Researcher: A tryptophan lies among the helical residues at this site on isopentenyl-diphosphate delta-isomerase from Rhodococcus, and the binder is a nanobody.

The target is: MTLEPDLDIRRHVRLVDDASSDLGIVDKLHAHKDGGVRHRAFSVFMFSLDRRLLLQQRAATKYHWPLVWSNSCCGHPLSKSSVLGDAALRLQQELNVQAIDLTEAGTVEYRFDDSASDLTEWELNHVLFGTIGSTVAPNPDEVAATELVTPQQLREACAGRNVSAWFSTVLDTLLTSEVFLESKFSSEWQPTQGDRQ

The starting nanobody is: QVQLVESGGGLVQPGGSLRLSCAASGFNLFRYYTYWVRQAPGKGPEWLSHMSYFLGEKKYTDSVKGRFTISRDNAKNTLYLQMNSLKPDDTAVYYCVAAKTPSSTPYYWGQGTQVTVSS

Predicted complex (target, then binder):
């Protein structure tokens, strides 16, 4: 077993994701623990019975991140004690879909700045997953398009599409979680053989 | 037993190149978030680059962007850092780091490999 520095947990996530000046970003996060713009959110990953992932494209009329592709559903919990319940409600609102065995896989904290829009996403994100339990009927005020993808199709979609800044972070949080690794979906959702870039 | 071992460091002239390797044993490195970190004398650690678990997305700090390239070989359970256009400011001990999540949980660190950029 090698070194396990306590402080590095926060610095890992922040320093690598935010580029060269990010050592100071970790310090700013610690300084903002008592306040600031940090907030709770959730990200839902819905899987079909044949283990494909449901992606959504945000509607053009959305104020934040219009037309961006992402996981099945994102939102902000209304209740501190019922993230799963709030997520189920949001799934109905955006996709008119019911979830089977909706489960919390873990949490991740991130901060993404968009200088073009002056928007910052600073979130403690609850990552959730479940099985699609009814026909998906997207609400056009929220969702421009949906797509069920295999792991290979997801890689193609992410290479060719405008994908949310948080997508890779929340996806990896899901796929490395113990509860997901024990699920029926994990065997299909493995990294491919090495990347030679 | 979980172990990370870095190699490929050494003395190189400014403008030169080195390729660092990090071999993992006892676990599948690429079920983890993987990072390169360096620590120069008298400075705190600088988190240089990471590679995402599933998509293999590569991120870099501004000081190395365009000069360093992170990559992996899942079959060899090995992470790499190709370092080009090296400068004296790149002199440091370089560490390979693996973590279960990006925001918490224990980190596993290698022993480090020294890179010295000097004429």
């Amino acid at each position: 077993m090698t070194l396990e520095p306590d402080l590095d947990i926060r610095r890992h996530v922040r320093l690598v994701d935010d580029a060269s000046s990010d050592l100071g970003i970790v310090d700013k996060l610690h300084a903002h623990k008592d306040g600031g713009v940090r907030h709770r959110a959730f990200s839902v990953f819905m899987f079909s019975l044949d283990r494909r992932l449901l992606l959504q494209q945000r509607a053009a009329t959305k104020y934040h991140w219009p037309l961006v592709w992402s996981n099945s559903c994102c939102g902000h919990p209304l209740s501190k004690s019922s993230v799963l319940g709030d997520a189920a409600l949001r799934l109905q609102q955006e996709l008119n879909v019911q979830a089977i065995d909706l489960t919390e896989a873990g949490t991740v904290e991130y901060r993404f700045d968009d200088s073009a829009s002056d928007l910052t996403e600073w979130e403690l994100n609850h990552v959730l997953f479940g099985t699609i339990g009814s026909t998906v009927a997207p609400n056009p005020d929220e969702v421009a398009a949906t797509e069920l993808v295999t792991p290979q199709q997801l890689r193609e979609a992410c290479a060719g599409r405008n994908v949310s800044a948080w997508f890779s972070t929340v996806l990896d949080t899901l796929l490395t979680s113990e509860v997901f690794l024990e699920s029926k979906f994990s065997s299909e959702w493995q990294p491919t053989q090495g990347d030679r870039q | 037993q979980v172990q990370l071992v870095e190699s490929g460091g050494g003395l190189v002239q400014p403008g030169g190149s080195l390729r660092l390797s990090c071999a993992a044993s006892g676990f599948n490195l690429f079920r983890y978030y993987t990072y390169w970190v360096r620590q120069a004398p008298g400075k705190g650690p600088e988190w240089l680059s990471h590679m995402s678990y599933f998509l293999g997305e590569k991120k870099y700090t501004d000081s190395v962007k365009g000069r360093f390239t992170i990559s992996r070989d899942n079959a060899k359970n090995t992470l790499y850092l190709q370092m080009n256009s090296l400068k004296p400011d790149d002199t440091a001990v370089y560490y390979c780091v693996a973590a279960k999540t990006p925001s918490s949980t224990p980190y596993y660190w290698g022993q480090g490999t020294q890179v010295t950029v000097s004429s």

Modeller: That tryptophan is target W189, with numbering sequential along each chain rather than by an antibody scheme. Every structure and binding verdict here comes from computation, not experiment. Each variant changes the nanobody and is compared with the parent, the best design so far.

Researcher: Does F30→E + P106→L give better affinity than the starting parent?

Modeller: No, poorer predicted affinity, and the variant has no reliable docked position. In the parent, F30 in CDR1 only grazes target P191, and P106 in CDR3 makes no lasting contact. Such sparse contacts don't explain the loss.

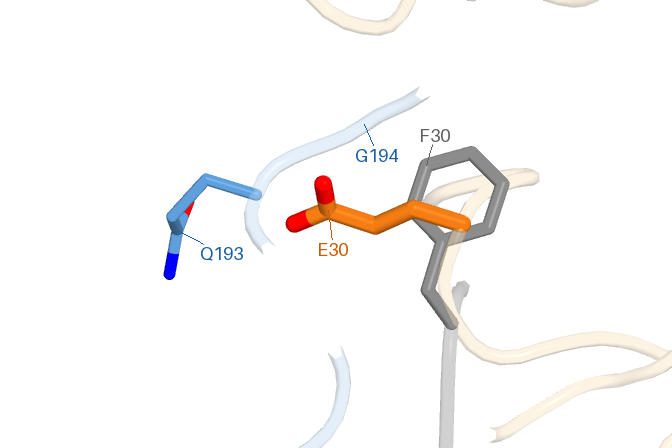
F30→E near target Q193 and G194, with the old side chain gray, the new one orange and target residues blue. In every panel, a dashed line is a polar contact in that particular model; the text counts only contacts that most of the models share.

Researcher: Can R31→S + S52→D be regarded as beneficial?

Modeller: No, it is predicted to be detrimental, and the binding mode becomes uncertain. In the parent, R31 in CDR1 hydrogen-bonds to target Q190, and S52 in CDR2 to target S168. Serine may lack arginine's reach, while aspartate may crowd a spot suited to a small hydroxyl. Either could be responsible.

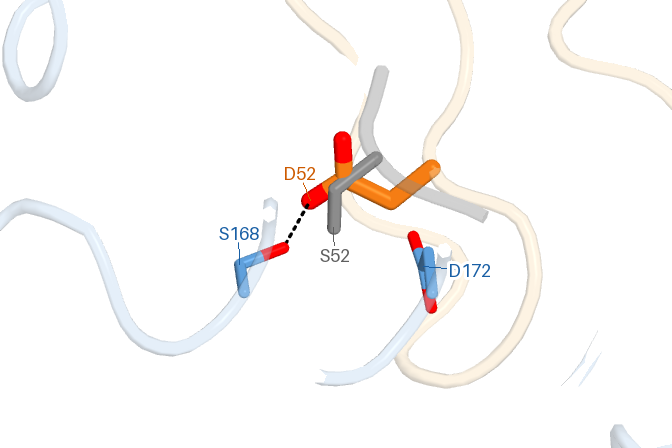
S52→D beside target S168 and D172.

Researcher: How does binding shift, if at all, with Y53→D + F54→L?

Modeller: Predicted binding shifts sharply downward, with no dependable pose. In the parent's CDR2, Y53 rests against target D172, L175, T176 and P191. F54 nestles among target P151, L154, R155, L171, L175, W189, Q190 and P191. Removing both rings probably underfills this largely hydrophobic surface, and the new aspartate may repel target D172.

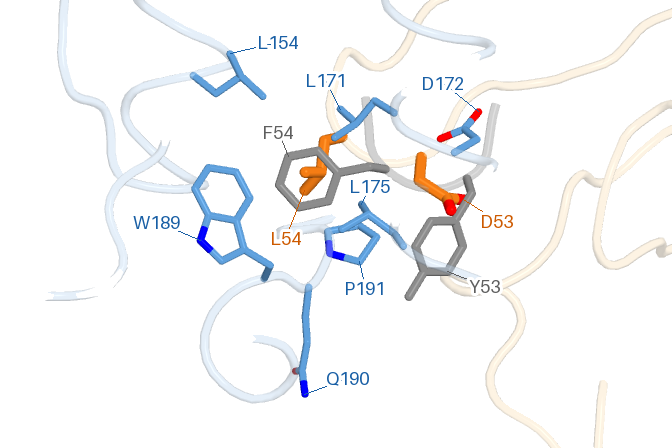
F54→L and Y53→D among target L154, L171, D172, L175 and W189.

Researcher: Does S103→A + T105→R improve on the parent's affinity?

Modeller: No, predicted affinity is about equal. S103 in CDR3 only brushes target T107 and V108, and neither alanine nor either residue at 105 holds a contact. The pose moves, losing hydrogen bonds from Y33 to the target's T169 backbone and from the K100 backbone to target T176. Those appear dispensable here. The parent stays.

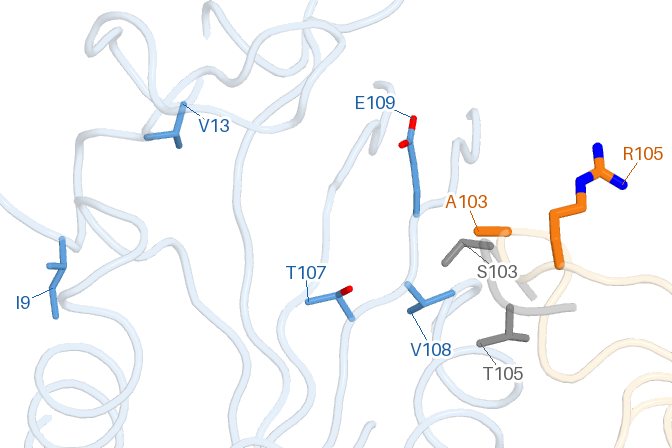
S103→A and T105→R near target T107, V108 and E109.

Researcher: Is S52→E + L55→Y beneficial for engaging the target?

Modeller: No, it is predicted to be strongly detrimental, and no convincing complex emerges. Besides S52's bond to target S168, the parent has L55 in CDR2 tucked against target R155, C158, F167, S168 and L171. Both replacements are bigger, so crowding is plausible, though I can't divide the blame.

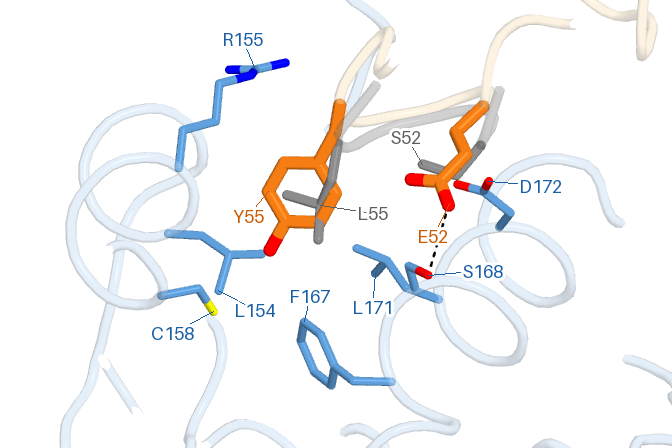
L55→Y and S52→E by target R155, C158, F167, S168 and L171.

Researcher: Which way, if any, does binding move with G56→A + A99→Q?

Modeller: Upward in the prediction, so this becomes the parent. G56 in CDR2 merely skims target D195, A99 in CDR3 has no steady partner, and neither replacement holds a contact. The nanobody repositions, moving P102 from target V108 onto target D172 and T173. Y33 and N74 lose hydrogen bonds to the target backbone at T169 and T192, respectively. Any benefit seems indirect and can't be assigned to either change.

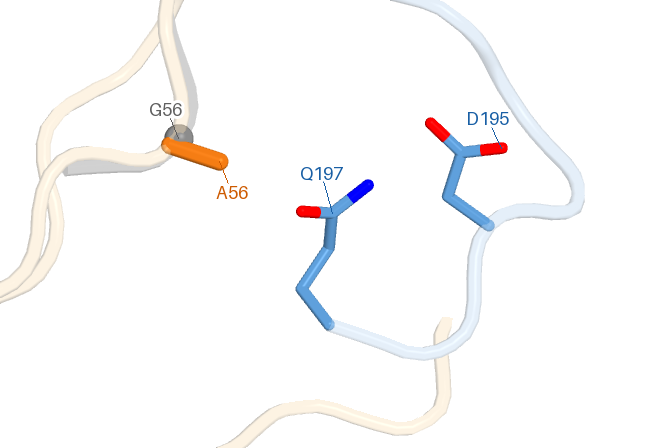
G56→A near target D195 and Q197.

Researcher: Does Y33→Q give better affinity than this parent has?

Modeller: Yes, better predicted affinity, and it is carried forward. Y33 in CDR1 simply leans on target D172, whereas glutamine keeps that contact and adds a hydrogen bond. An amide donor suits a carboxylate, which may explain the gain. Framework R72 and N74 also gain hydrogen bonds to target Q197.

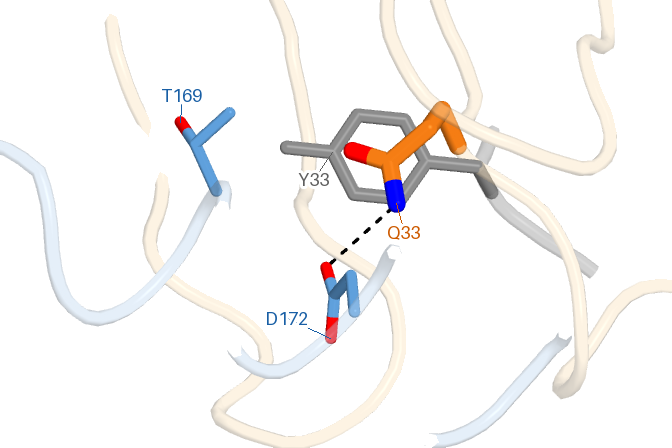
Y33→Q beside target T169 and D172.

Researcher: Can F30→E + T101→S be considered beneficial?

Modeller: Yes, it is predicted to be beneficial, and becomes the parent. F30 by now lies against target P191 and Q193, which glutamate only grazes. In CDR3, serine keeps threonine's hydrogen bond to target T176 and rests on that residue instead of target T173. The pose moves, and A56 and R72 let go of target Q197. These contacts don't explain the gain, but F30→E, part of an earlier loss, is evidently acceptable in this setting.

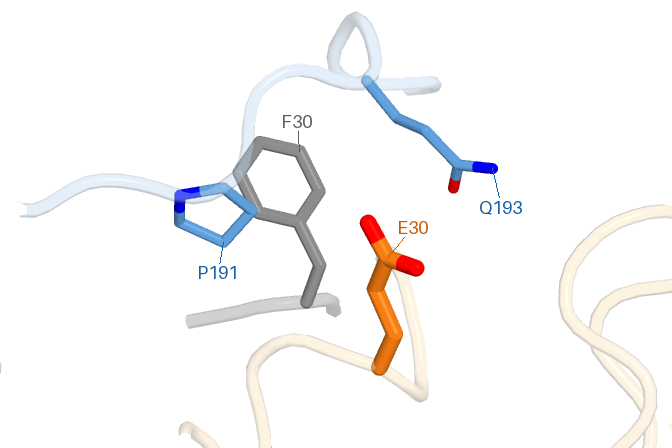
F30→E near target P191 and Q193.

Researcher: How does binding shift with S101→A + Y107→W?

Modeller: Steeply downward, by the prediction. Alanine has no hydroxyl, and S101's hydrogen bond and packing with target T176 disappear. The pose moves, with tryptophan in CDR3 reaching target A19 where Y107 has no stable contact, and L55 meeting target L154. The lost hydroxyl is a plausible cause, but it isn't isolated.

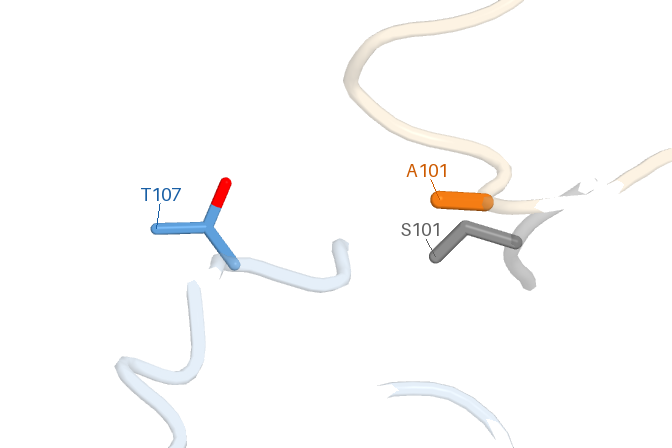
S101→A near target T107, with the old binder laid onto the new pose.

Researcher: Does R31→Y + P106→L bring better affinity?

Modeller: Yes, modelled affinity is better, and both changes are kept. R31 in this parent rests on target P191, while tyrosine extends that contact to target D195 and R196. Y53 also gains a hydrogen bond to target Q190. Position 106 stays out of steady contact, so the broad ring against the target's tail is the likelier contributor, though that is an inference.

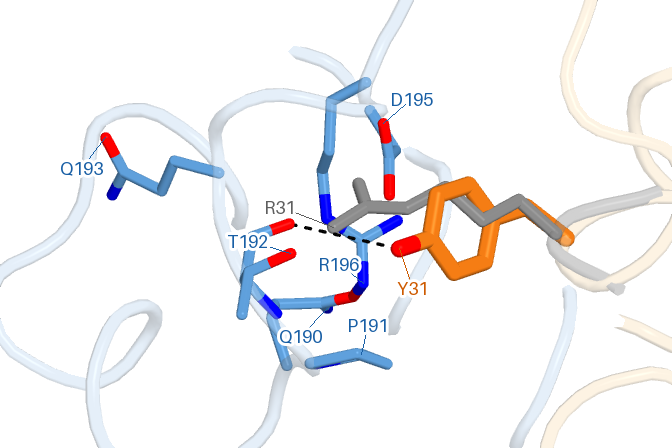
R31→Y beside target P191, D195 and R196.

Researcher: Is N28→E + Y32→D beneficial for engagement?

Modeller: No, it is predicted to be inconsequential, so the parent stands. Both positions are in CDR1. N28 skims target D195, glutamate skims target G194 and D195, and neither residue at 32 engages steadily. The pose moves and Y53 loses its bond to target Q190, apparently at little cost.

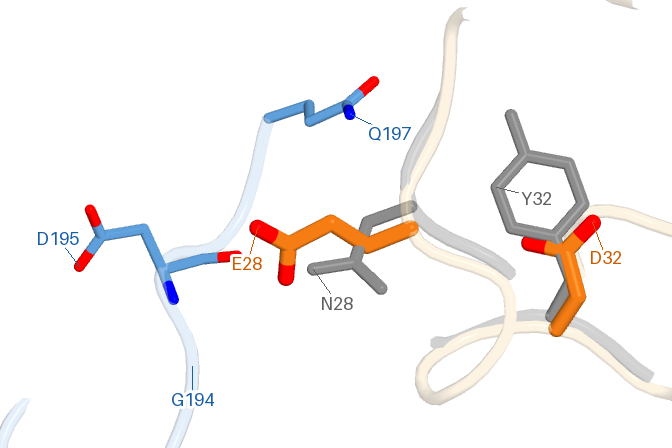
N28→E and Y32→D near target G194, D195 and Q197.

Researcher: What happens to binding with Y53→K + F54→I?

Modeller: Predicted binding falls a long way, and the placement is unreliable. The parent's rings cover target L154, L171, L175, T176 and W189, while the backbone at both positions hydrogen-bonds to target D172. Flexible lysine and branched isoleucine probably can't reproduce those flat surfaces, and may unsettle the backbone too.

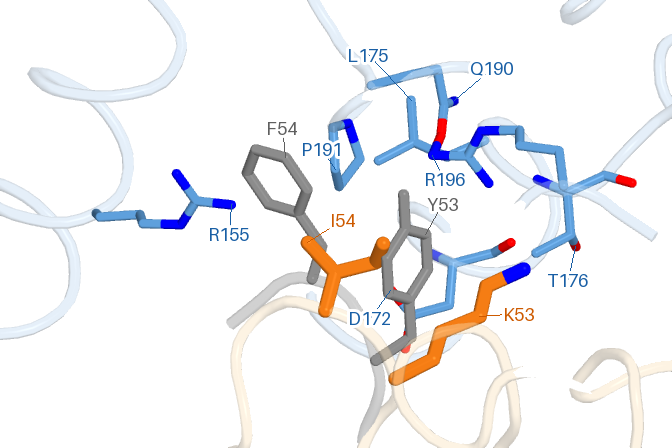
F54→I and Y53→K near target R155, D172, L175 and T176, with the variant laid onto the parent's pose.

Researcher: Does H50→F + F54→L give better affinity than the parent?

Modeller: No, far poorer predicted affinity, again without a trustworthy pose. H50 in CDR2 has no persistent target contact, while F54 fills the hollow by target L171, L175 and W189. Y53 is intact this time, which suggests that leucine can't replace the ring at 54, although H50→F could itself disturb the loop.

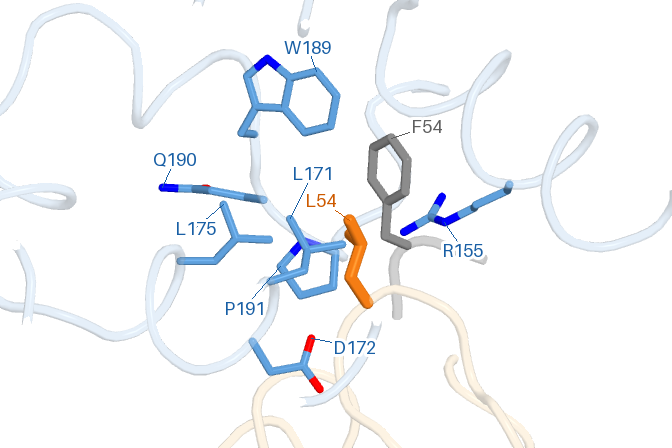
F54→L among target R155, L171, D172, L175 and W189.

Researcher: Can Y53→R be regarded as beneficial?

Modeller: No, it is predicted to be highly detrimental. Arginine retains the backbone bond to target D172 and a hydrogen bond to target Q190, but trades contact with target L175 for P191. The pose moves and S52 loses its bond to target S168, though K59 gains one to the target's A165 backbone. This lone change suggests that tyrosine's shape matters beyond its hydrogen bonds.

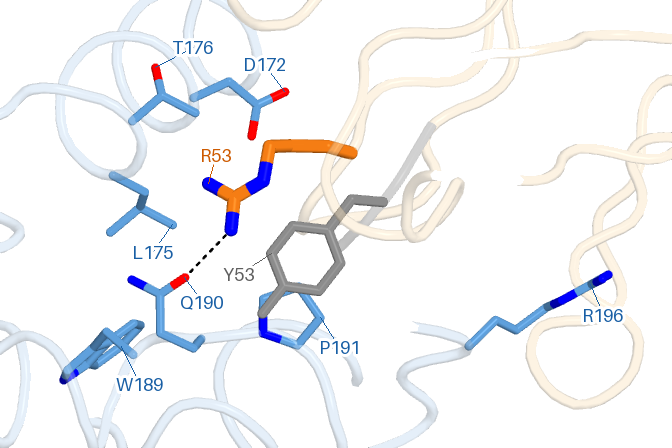
Y53→R near target D172, L175, T176, Q190 and P191.

Researcher: How does binding shift, if at all, with S52→L + S103→I?

Modeller: It is predicted to shift far downward, with no settled pose. Leucine can't make S52's hydrogen bond to target S168, while S103 only brushes target T107, V108 and T173. Acidic and hydrophobic replacements at 52 all accompany losses, suggesting a need for something small, though each comes with another change.

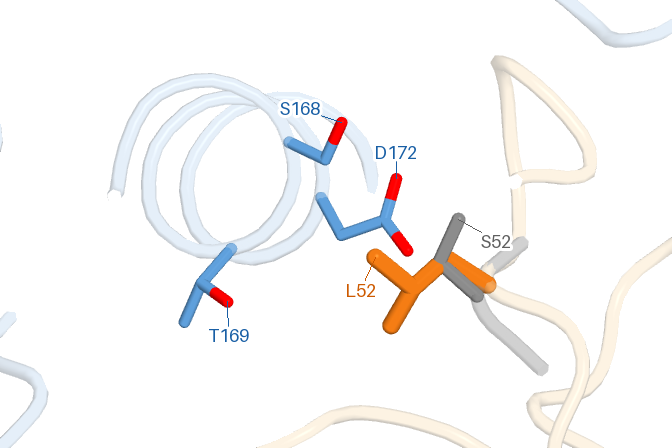
S52→L beside target S168, T169 and D172.

Researcher: Does Y53→I + S101→P give better affinity?

Modeller: No, much poorer predicted affinity. Isoleucine keeps the backbone bond to target D172 but loses target L175 and the bond to Q190. Proline touches target T173 and forfeits serine's bond to T176. As the pose moves, P102 leaves target T169, D172 and T173. A new salt bridge from K58 to target D195 apparently can't compensate.

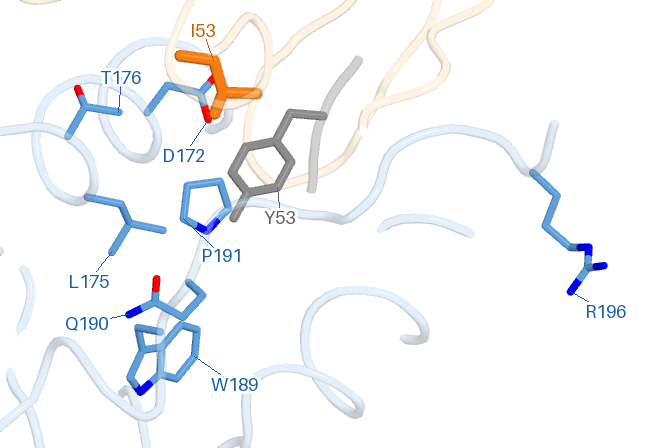
Y53→I near target D172, L175, T176, Q190 and P191.

Researcher: Which design comes out best overall?

Modeller: The one carrying F30→E + R31→Y + Y33→Q + G56→A + A99→Q + T101→S + P106→L. It is predicted to bind far better than the start, with a confidently modelled interface.

Its sequence is: QVQLVESGGGLVQPGGSLRLSCAASGFNLEYYQTYWVRQAPGKGPEWLSHMSYFLAEKKYTDSVKGRFTISRDNAKNTLYLQMNSLKPDDTAVYYCVAQKSPSSTLYYWGQGTQVTVSS

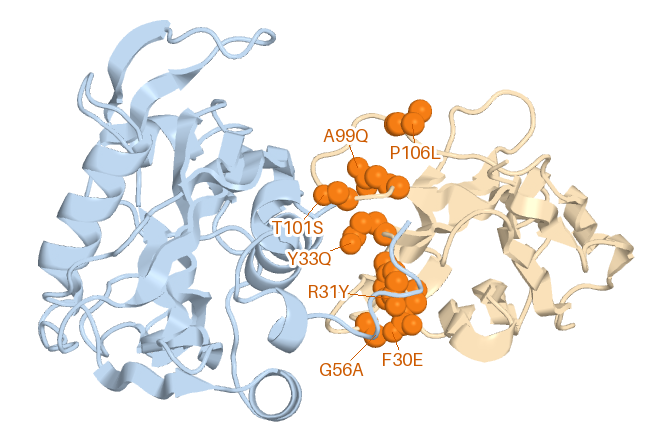
The whole final complex, with the target pale blue, the binder pale orange and side chains that differ from the start as orange spheres.

Researcher: What does this target want from a binder?

Modeller: The predictions favor a CDR2 anchor: tyrosine at 53 over target L175 and T176, phenylalanine at 54 against target L154, L171 and W189, and leucine at 55 beside target C158 and F167. The backbone at 53 and 54 bonds to target D172, while a small serine at 52 joins E57 in bonding to target S168.

Around that anchor, they favor glutamine at 33 for target D172, a hydroxyl at 101 for target T176, and tyrosine at 31 along the target's tail, with P102 resting on the helix at target T169, D172 and T173. They disfavor losing either CDR2 ring, enlarging 52 or 55, and removing the hydroxyl at 101. Most of these preferences rest on paired changes, and only those for glutamine over tyrosine at 33 and tyrosine over arginine at 53 are isolated.